# Side-chain swaps in a nanobody against an immunity protein 30 domain

The starting design is a 115-residue nanobody, and modelling gives no reliable picture of how it sits on its target, an Immunity protein 30 domain-containing protein. Every structure and binding effect described here is computed, not measured.

Target sequence: MITFRKLIGDINKNQESDQQSPLEVWFESVLDVPIDSLAVEDLCRAIRQKVCIEQLMPRVLAVLTEDPLAGEYYDGELIASLSTLGNGDLKNSKDVFFEIKKIINKIDTSDLDSELKSDVLKISK

Starting nanobody: QLQLVESGGGLVQAGGSMRLSCAASRNIRHRAVGWHRQAPGKQRELVAKIRRRKIFYADSVKGRFTISRDNTKNTVYLQMNSLKVEDTAVYYCAAPQRRSLLYYWGQGTQVTVSS

Folding the sequences together gives this model.
């Protein structure tokens, strides 16, 4: 099983401190979670933090295949997270991202609020 | 900006029922909307949440509370049945801001359950 710990290793030695930042606390909480099992909320956050994007993309594809508007807090939260990525972030993920775009392109945008529609259109171009 | 206004709170005897409303100033169809509560001296806790067809309830209220949404009125409801004294709290409606860790919060409505 592929995890963030296996990909990054133990690069942070904050073992002697209990006063970690909220981001460090969150990252520790998902460090040993199999990437193919990440919950939607954690997947969205990992993408926003640009952690291991290449390895996250198959999980993104699997989640969007089940629900194109996947999110924990609002519809299209995963799409919104993807919209923060640039071409450099995706350079090693072009084949998987192409499949992701196919799913997003099929979304009916007529009933979406303006912010969600904007995110969908940004990715589907 | 999204504004949320709660109504429907008040005093009710244990075993009674009450319905709370959360009126939104804009379309909330594609947002999660949650009811949270805060009893005196306690931390605010999520009670129920609805996103499209996905509904969550805290264990303490399952079977007694029902969350629902009327998209034509941009309103989310919390039907509270079989009320207990332990349900006494200020009830808040909340919806997340897009691309943010922040929430829009209502002002809250007091629910007091007397024995």
């Amino acid at each position: 099983m592929i995890t963030f710990r296996k990909l990054i290793g133990d690069i942070n030695k904050n073992q002697e401190s209990d006063q970690q930042s909220p981001l460090e606390v969150w990252f520790e909480s998902v460090l040993d979670v199999p990437i193919d099992s990440l919950a939607v909320e954690d997947l969205c956050r990992a993408i926003r933090q640009k952690v291991c994007i290449e390895q996250l993309m198959p999980r993104v594809l699997a989640v969007l295949t089940e629900d194109p508007l996947a999110g924990e807090y609002y519809d299209g939260e995963l799409i919104a997270s993807l919209s923060t990525l640039g071409n450099g972030d995706l350079k090693n993920s072009k084949d998987v991202f192409f499949e992701i775009k196919k799913i997003i392109n099929k979304i009916d945008t007529s009933d979406l609020d303006s912010e969600l529609k904007s995110d969908v259109l940004k990715i589907s171009k | 900006q999204l504004q949320l206004v709660e109504s429907g709170g008040g005093l009710v005897q244990a075993g009674g029922s009450m319905r709370l409303s959360c009126a939104a100033s804009r379309n909330i169809r594609h947002r999660a909307v949650g009811w949270h509560r805060q009893a005196p001296g306690k931390q605010r806790e999520l009670v129920a949440k609805i996103r499209r067809r996905k509904i969550f309830y805290a264990d303490s209220v399952k079977g007694r509370f029902t969350i629902s949404r009327d998209n034509t009125k941009n309103t989310v409801y919390l039907q509270m049945n079989s009320l207990k004294v332990e349900d006494t709290a200020v009830y808040y409606c909340a919806a997340p801001q897009r691309r943010s860790l922040l929430y829009y919060w209502g002002q809250g409505t007091q629910v007091t359950v007397s024995s």

Residues are numbered sequentially along each chain, not by an antibody scheme. Each round makes one swap in the best design so far, within the binder's recognition loops, CDR1, CDR2 and CDR3. A swap carries forward only if it ranks better.

1. Tighter or looser binding after His30Ile? Result: Looser, by prediction. This CDR1 swap replaces a polar ring that can hydrogen-bond with a branched hydrocarbon that cannot. Neither version settles convincingly on the target, so no particular contact explains the drop. His30 stays.

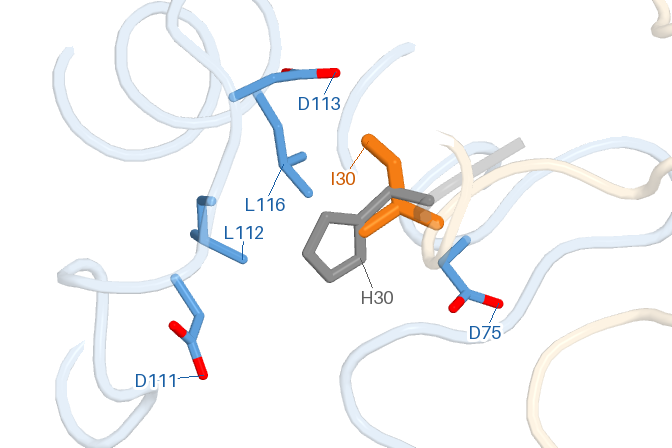
His30Ile near target Asp75, Asp111 and Asp113, with the old side chain gray, the new one orange and target residues blue. These views use one predicted model apiece and draw its polar contacts as dashes; some don't hold up in repeat predictions, and the text doesn't count them.

2. Does Arg31Asn undermine the best design so far? Result: No, it is predicted to keep pace. Shortening this CDR1 side chain and removing its positive charge makes no clear difference, and the binder's placement remains uncertain. Arg31 is retained.

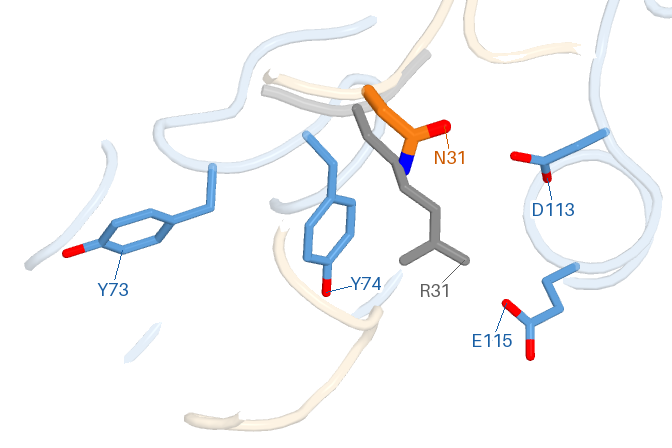
Arg31Asn beside target Tyr73, Tyr74, Asp113 and Glu115.

3. Does Lys49Tyr help or hurt? Result: Neither, in the model. An aromatic ring replaces a flexible, charged chain in CDR2, but there is still no dependable interface to interpret. The swap is set aside.

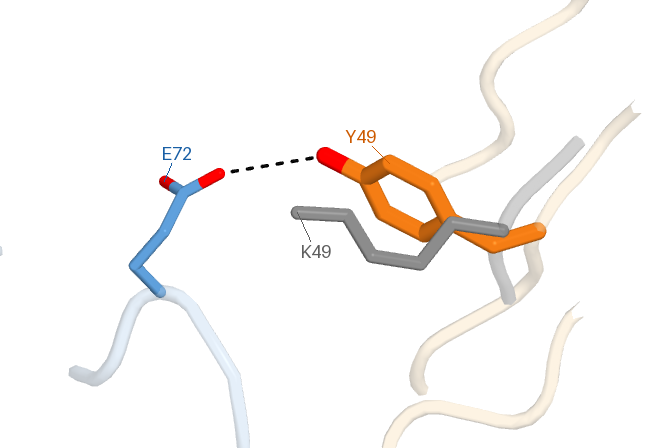
Lys49Tyr with target Glu72.

4. Does Arg52Glu make the nanobody less effective at binding? Result: Yes, it is expected to be less effective. The swap turns a positive CDR2 charge negative. The target is rich in acidic residues, so repulsion is plausible, although neither design is placed well enough to show it. Arg52 stays.

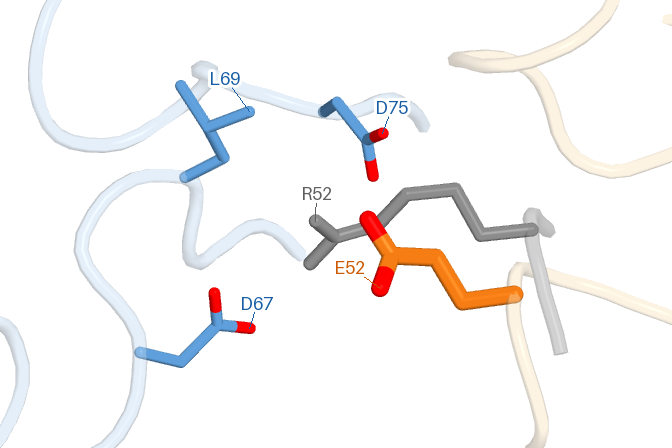
Arg52Glu near target Asp67, Leu69 and Asp75.

5. How does Arg52Lys change affinity for the target? Result: Predicted affinity is about the same. Lysine preserves the charge that glutamate reverses, which suggests that charge matters here. With the binder's orientation unresolved, that is only an inference, and arginine is kept.

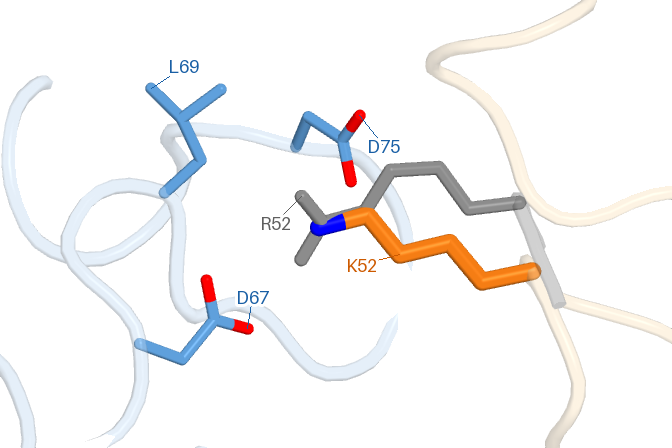
Arg52Lys near target Asp67, Leu69 and Asp75.

6. Is His30Lys likely to strengthen binding? Result: No, it is predicted to weaken it. Both a hydrophobic and a positively charged replacement now fall short of histidine. Its compact, polar ring may be what counts, but there are no trustworthy contacts to check this against. His30 remains.

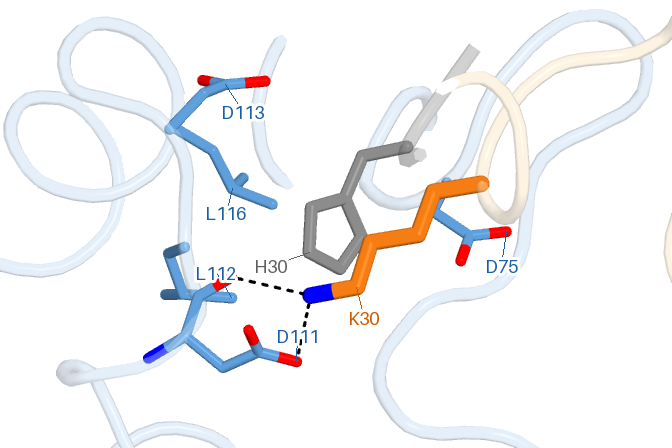
His30Lys with target Asp75, Asp111 and Asp113.

7. Tighter or looser binding after Arg98Ser? Result: Neither, really, as computed. Cutting this CDR3 arginine back to a small serine has no clear cost, suggesting that it contributes little in the starting design. The complex is still poorly defined, and the swap is dropped.

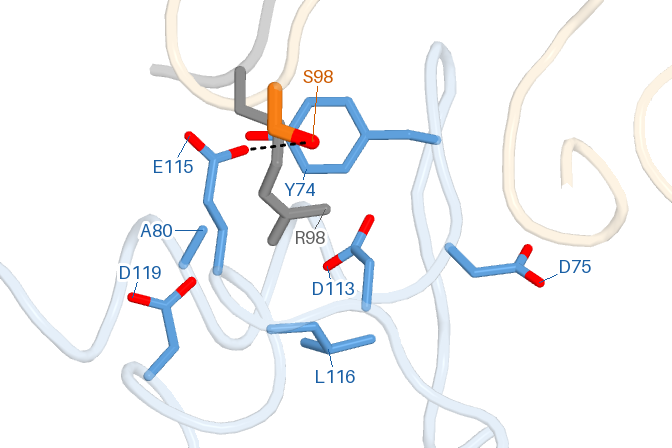
Arg98Ser among target Tyr74, Glu115, Leu116 and Asp119.

8. Does Gln97His set the best design so far back? Result: No, predicted binding holds level. One polar side chain replaces another in CDR3 without giving the nanobody a definite seat on the target. The starting design stays in front.

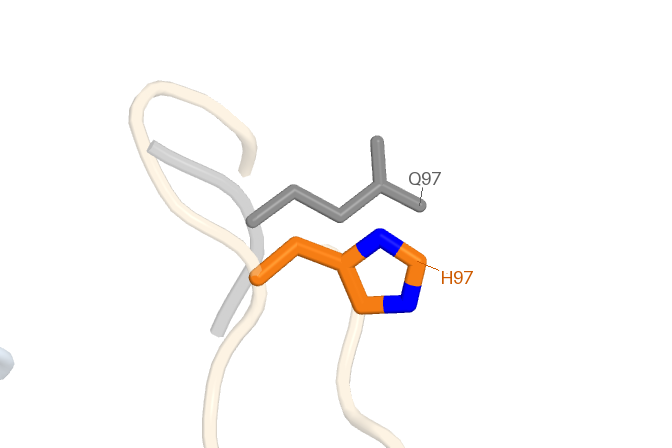
Gln97His, with no target residue close enough to draw.

9. Does Arg98Tyr help or hurt? Result: It helps predicted binding greatly. Where the earlier design has no clear placement, this one docks in a defined way. Binder Tyr98 rests against the target's loop residue Tyr74 and helix residues Glu115 and Leu116, and hydrogen-bonds to target Asp119. A broad, rigid ring tipped with a hydroxyl probably suits this partly hydrophobic, partly acidic spot in a way that arginine and serine do not. Tyr98 carries forward.

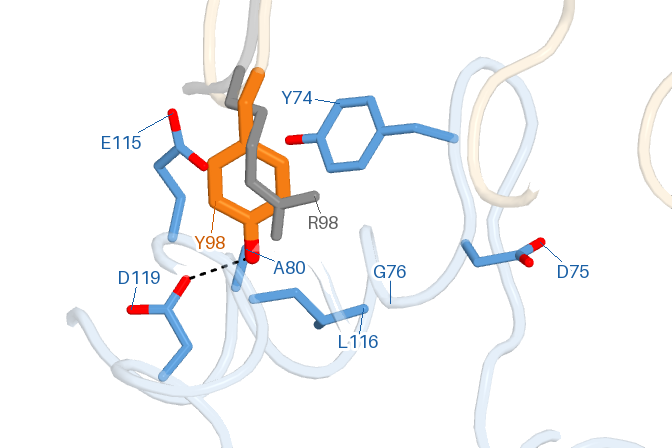
Arg98Tyr among target Tyr74, Ala80, Glu115, Leu116 and Asp119.

10. Does Gln97Tyr make the binder less effective? Result: No, it is modelled as about equally effective. Glutamine and tyrosine both only graze target Tyr74, so the ring seems to have little to work with, even right next to binder Tyr98. A salt bridge from binder Arg26 to target Glu115 disappears without an evident net penalty. Gln97 stays.

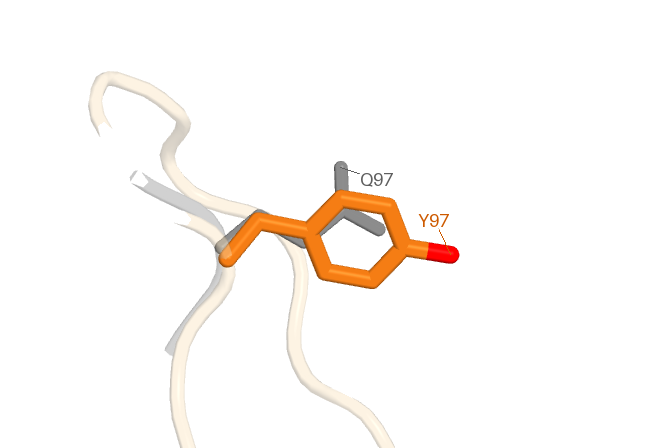
Gln97Tyr, with no target residue near enough to be shown.

11. How does Arg52Phe change affinity for the target? Result: It sharply lowers predicted affinity. In the best design so far, binder Arg52 forms salt bridges with target Asp67 and Asp75 and lies against the latter. Phenylalanine offers these acids neither a charge nor a side-chain hydrogen bond, and the model can no longer place the binder reliably. Together with the glutamate result, this points to Arg52 as an electrostatic anchor. It is kept.

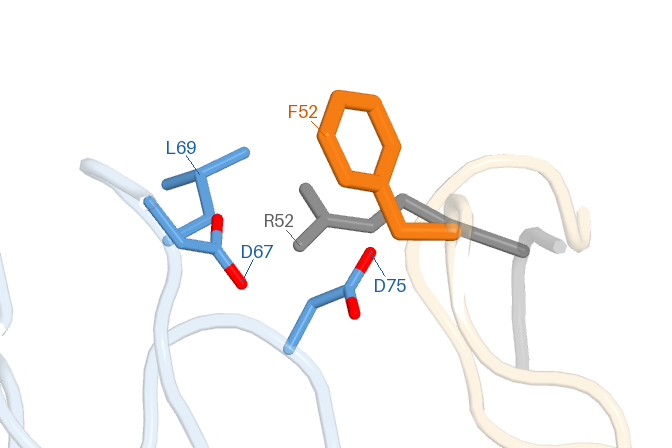
Arg52Phe beside target Asp67, Leu69 and Asp75.

12. Is Arg51Tyr likely to strengthen binding? Result: Yes, the prediction improves. In CDR2, Arg51 touches target Gly71 and Tyr74, hydrogen-bonds to the Gly71 backbone and forms a salt bridge with Asp75. Tyr51 lies along the whole target stretch from Gly71 to Tyr74, with hydrogen bonds to the backbone of Tyr74 and Asp75 and to the Asp75 side chain. The ring may simply match this loop's shape better while still satisfying its acid. Other contacts shift too, and may share in the effect. Binder Asn27 and His30 gain hydrogen bonds to target Asp111, and binder Arg52 gains one to the target's Leu69 backbone while giving up its packing against Asp75. Salt bridges from binder Arg26 to target Glu115 and from binder Lys49 to target Glu72 are lost. Tyr51 carries forward alongside Tyr98.

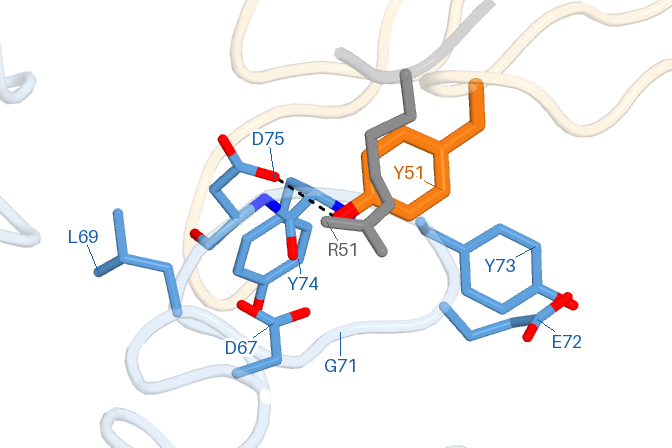
Arg51Tyr along target Gly71, Glu72, Tyr73, Tyr74 and Asp75.

13. Tighter or looser binding after Arg99Lys? Result: Tighter, according to the model. Either residue at this CDR3 position hydrogen-bonds through its backbone to target Tyr74, and makes a hydrogen bond to target Ser83 and a salt bridge to Asp119. Lysine also nestles against target Ala80. Its slimmer tip probably fits more easily among these helix residues while supplying the same charge. Lys99 joins the two tyrosines.

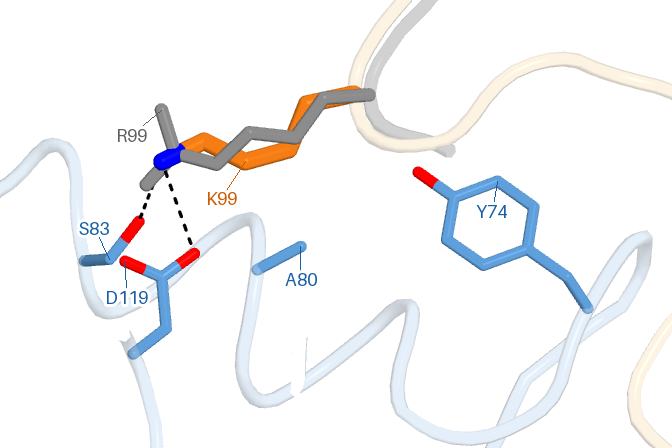
Arg99Lys with target Tyr74, Ala80, Ser83 and Asp119.

14. Does Tyr98Arg undermine what the best design so far does well? Result: Yes, computed binding weakens. By now binder Tyr98 presses against target Tyr74, Ala80, Glu115, Leu116 and Asp119, and hydrogen-bonds to the last of these. Arginine loses the packing against Ala80 and Asp119, though it forms a salt bridge with Asp119 and hydrogen bonds to the target backbone at Asp75 and Gly76. Elsewhere, binder Arg31 gains contact with target Tyr74 and a salt bridge to Glu115, while binder His30 loses its bond to target Asp111. The new polar contacts apparently cannot make up for the ring's fit. Tyr98 stays.

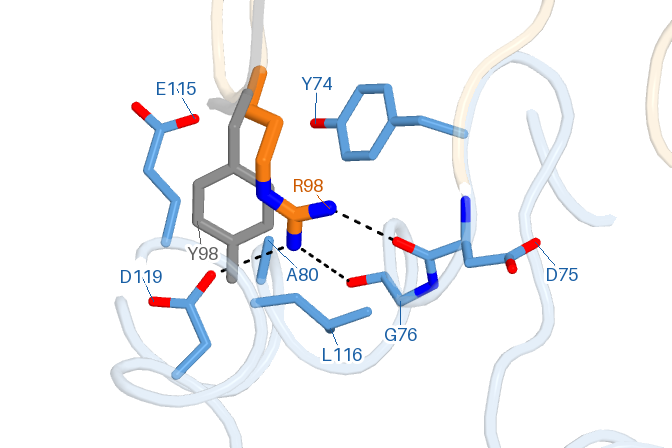
Tyr98Arg among target Tyr74, Asp75, Gly76, Ala80 and Asp119.

15. Does Arg29Ile help or hurt? Result: Neither, by prediction. Arg29 in CDR1 forms a salt bridge with target Asp111, whereas isoleucine makes no lasting contact. The bridge seems dispensable, perhaps because binder Asn27 and His30 also engage that acid. With nothing gained, Arg29 remains.

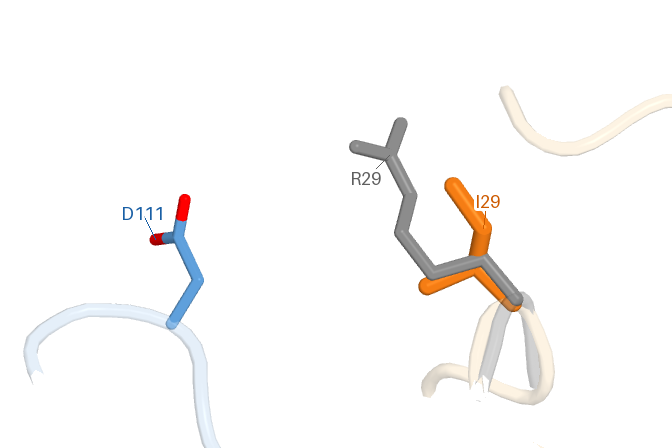
Arg29Ile near target Asp111.

16. Does Arg52Lys, tried on the current design, make it a less effective binder? Result: Yes, less effective in the model. Lysine keeps the salt bridges to target Asp67 and Asp75 but lacks arginine's hydrogen bond to the Leu69 backbone. The bond from binder His30 to target Asp111 also goes. The same swap is neutral in round 5, so arginine's branched, hydrogen-bonding tip may matter only once the nanobody is well seated. Arg52 is retained.

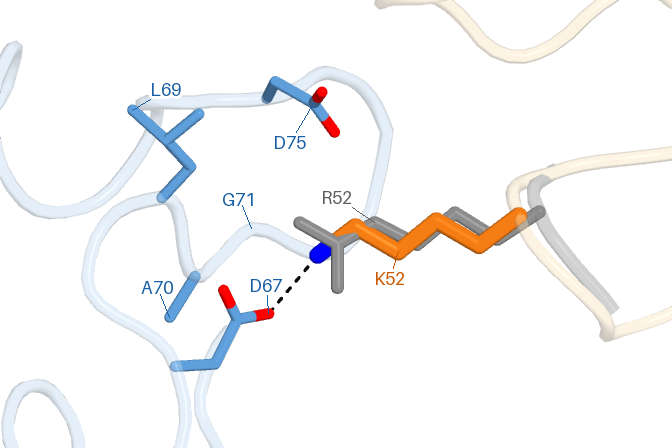
Arg52Lys with target Asp67, Leu69, Ala70, Gly71 and Asp75.

17. How does Tyr98Met change affinity for the target? Result: Expected affinity falls a long way. Methionine touches target Tyr74 and Asp113, giving up tyrosine's contacts with Ala80, Glu115, Leu116 and Asp119, including the hydrogen bond. Binder Pro96 also comes away from target Tyr74. Hydrophobicity alone appears insufficient here: arginine, which still reaches the helix and pairs with Asp119, costs less in round 14. Tyr98 stays.

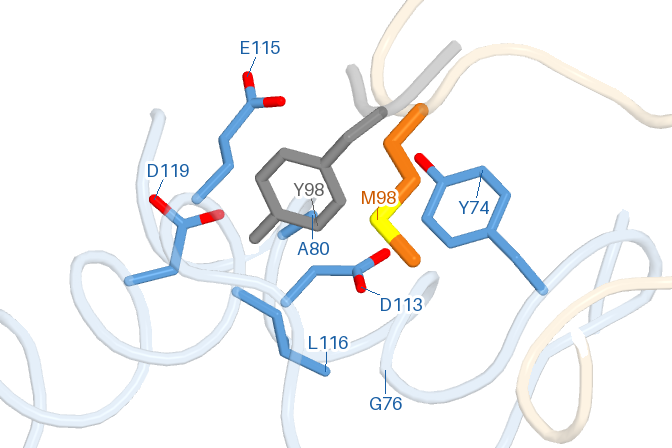
Tyr98Met among target Tyr74, Asp113, Glu115, Leu116 and Asp119.

18. Is Lys99Trp likely to strengthen binding? Result: No, it is predicted to weaken it greatly. Tryptophan keeps the backbone hydrogen bond to target Tyr74 and spreads across Ile79, Ala80, Ser83, Asp119 and Ile123. However, lysine's hydrogen bond to Ser83 is gone, and its salt bridge to Asp119 gives way to a hydrogen bond. Next door, binder Tyr98 loses its contact with target Ala80 and its bond to Asp119, and binder His30 lets go of target Asp111. New packing by binder His30, Arg31 and Lys49, against target Leu116, Tyr74 and Tyr73 respectively, does not rescue the design. The likely costs are the missing charge and a bulky ring that disturbs its neighbor. Lys99 stays.

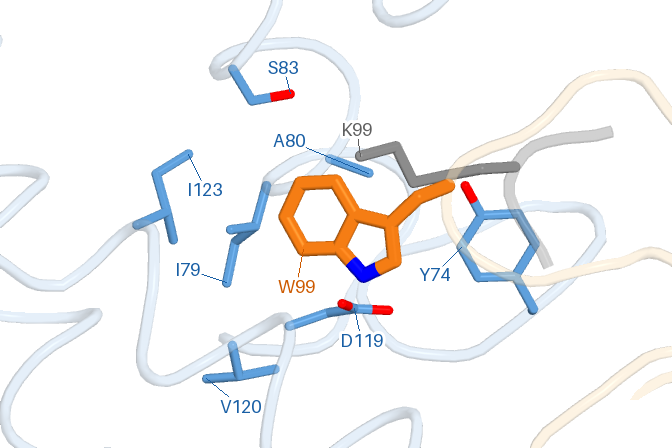
Lys99Trp with target Tyr74, Ile79, Ala80, Ser83, Asp119 and Ile123.

The best design overall is Arg51Tyr + Arg98Tyr + Arg99Lys. It ranks far above the start in predicted binding, and its interface is modelled with confidence.

Final nanobody: QLQLVESGGGLVQAGGSMRLSCAASRNIRHRAVGWHRQAPGKQRELVAKIYRRKIFYADSVKGRFTISRDNTKNTVYLQMNSLKVEDTAVYYCAAPQYKSLLYYWGQGTQVTVSS

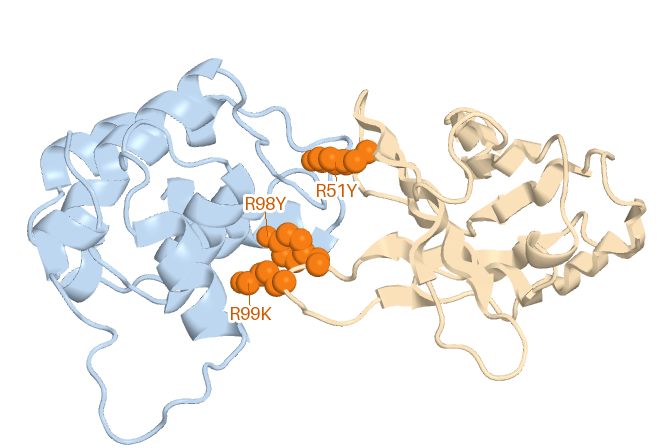
The whole final complex, with the target pale blue, the binder pale orange and the side chains that differ from the start as orange spheres.

So what does this target want from a binder? The predictions favor tyrosines that pack and hydrogen-bond at once, each with a positive charge beside it. In CDR2, Tyr51 follows the target loop from Gly71 to Asp75, while Arg52 pairs with target Asp67 and Asp75 and reaches the Leu69 backbone. In CDR3, Tyr98 spans target Tyr74 and the helix bearing Glu115, Leu116 and Asp119, while the slender Lys99 meets target Ala80, Ser83 and Asp119.

In CDR1, the predictions favor keeping His30, which hydrogen-bonds to target Asp75 and Asp111 in the final model. Binder Asn27, Ala32 and Pro96 also make contact, but no round tests them. Binder positions 29 and 97 tolerate the swaps tried, as do 31 and 49, although those two are tested only in the poorly placed starting design.

The predictions argue against isoleucine or lysine at binder position 30, losing the positive charge at 52 (even lysine falls short in a well-seated design), methionine or arginine at 98, and tryptophan at 99. Acidic as this site is, extra salt bridges or extra bulk do not reliably improve modelled binding. The favored side chains fit the local shape and supply the right polar partner as well.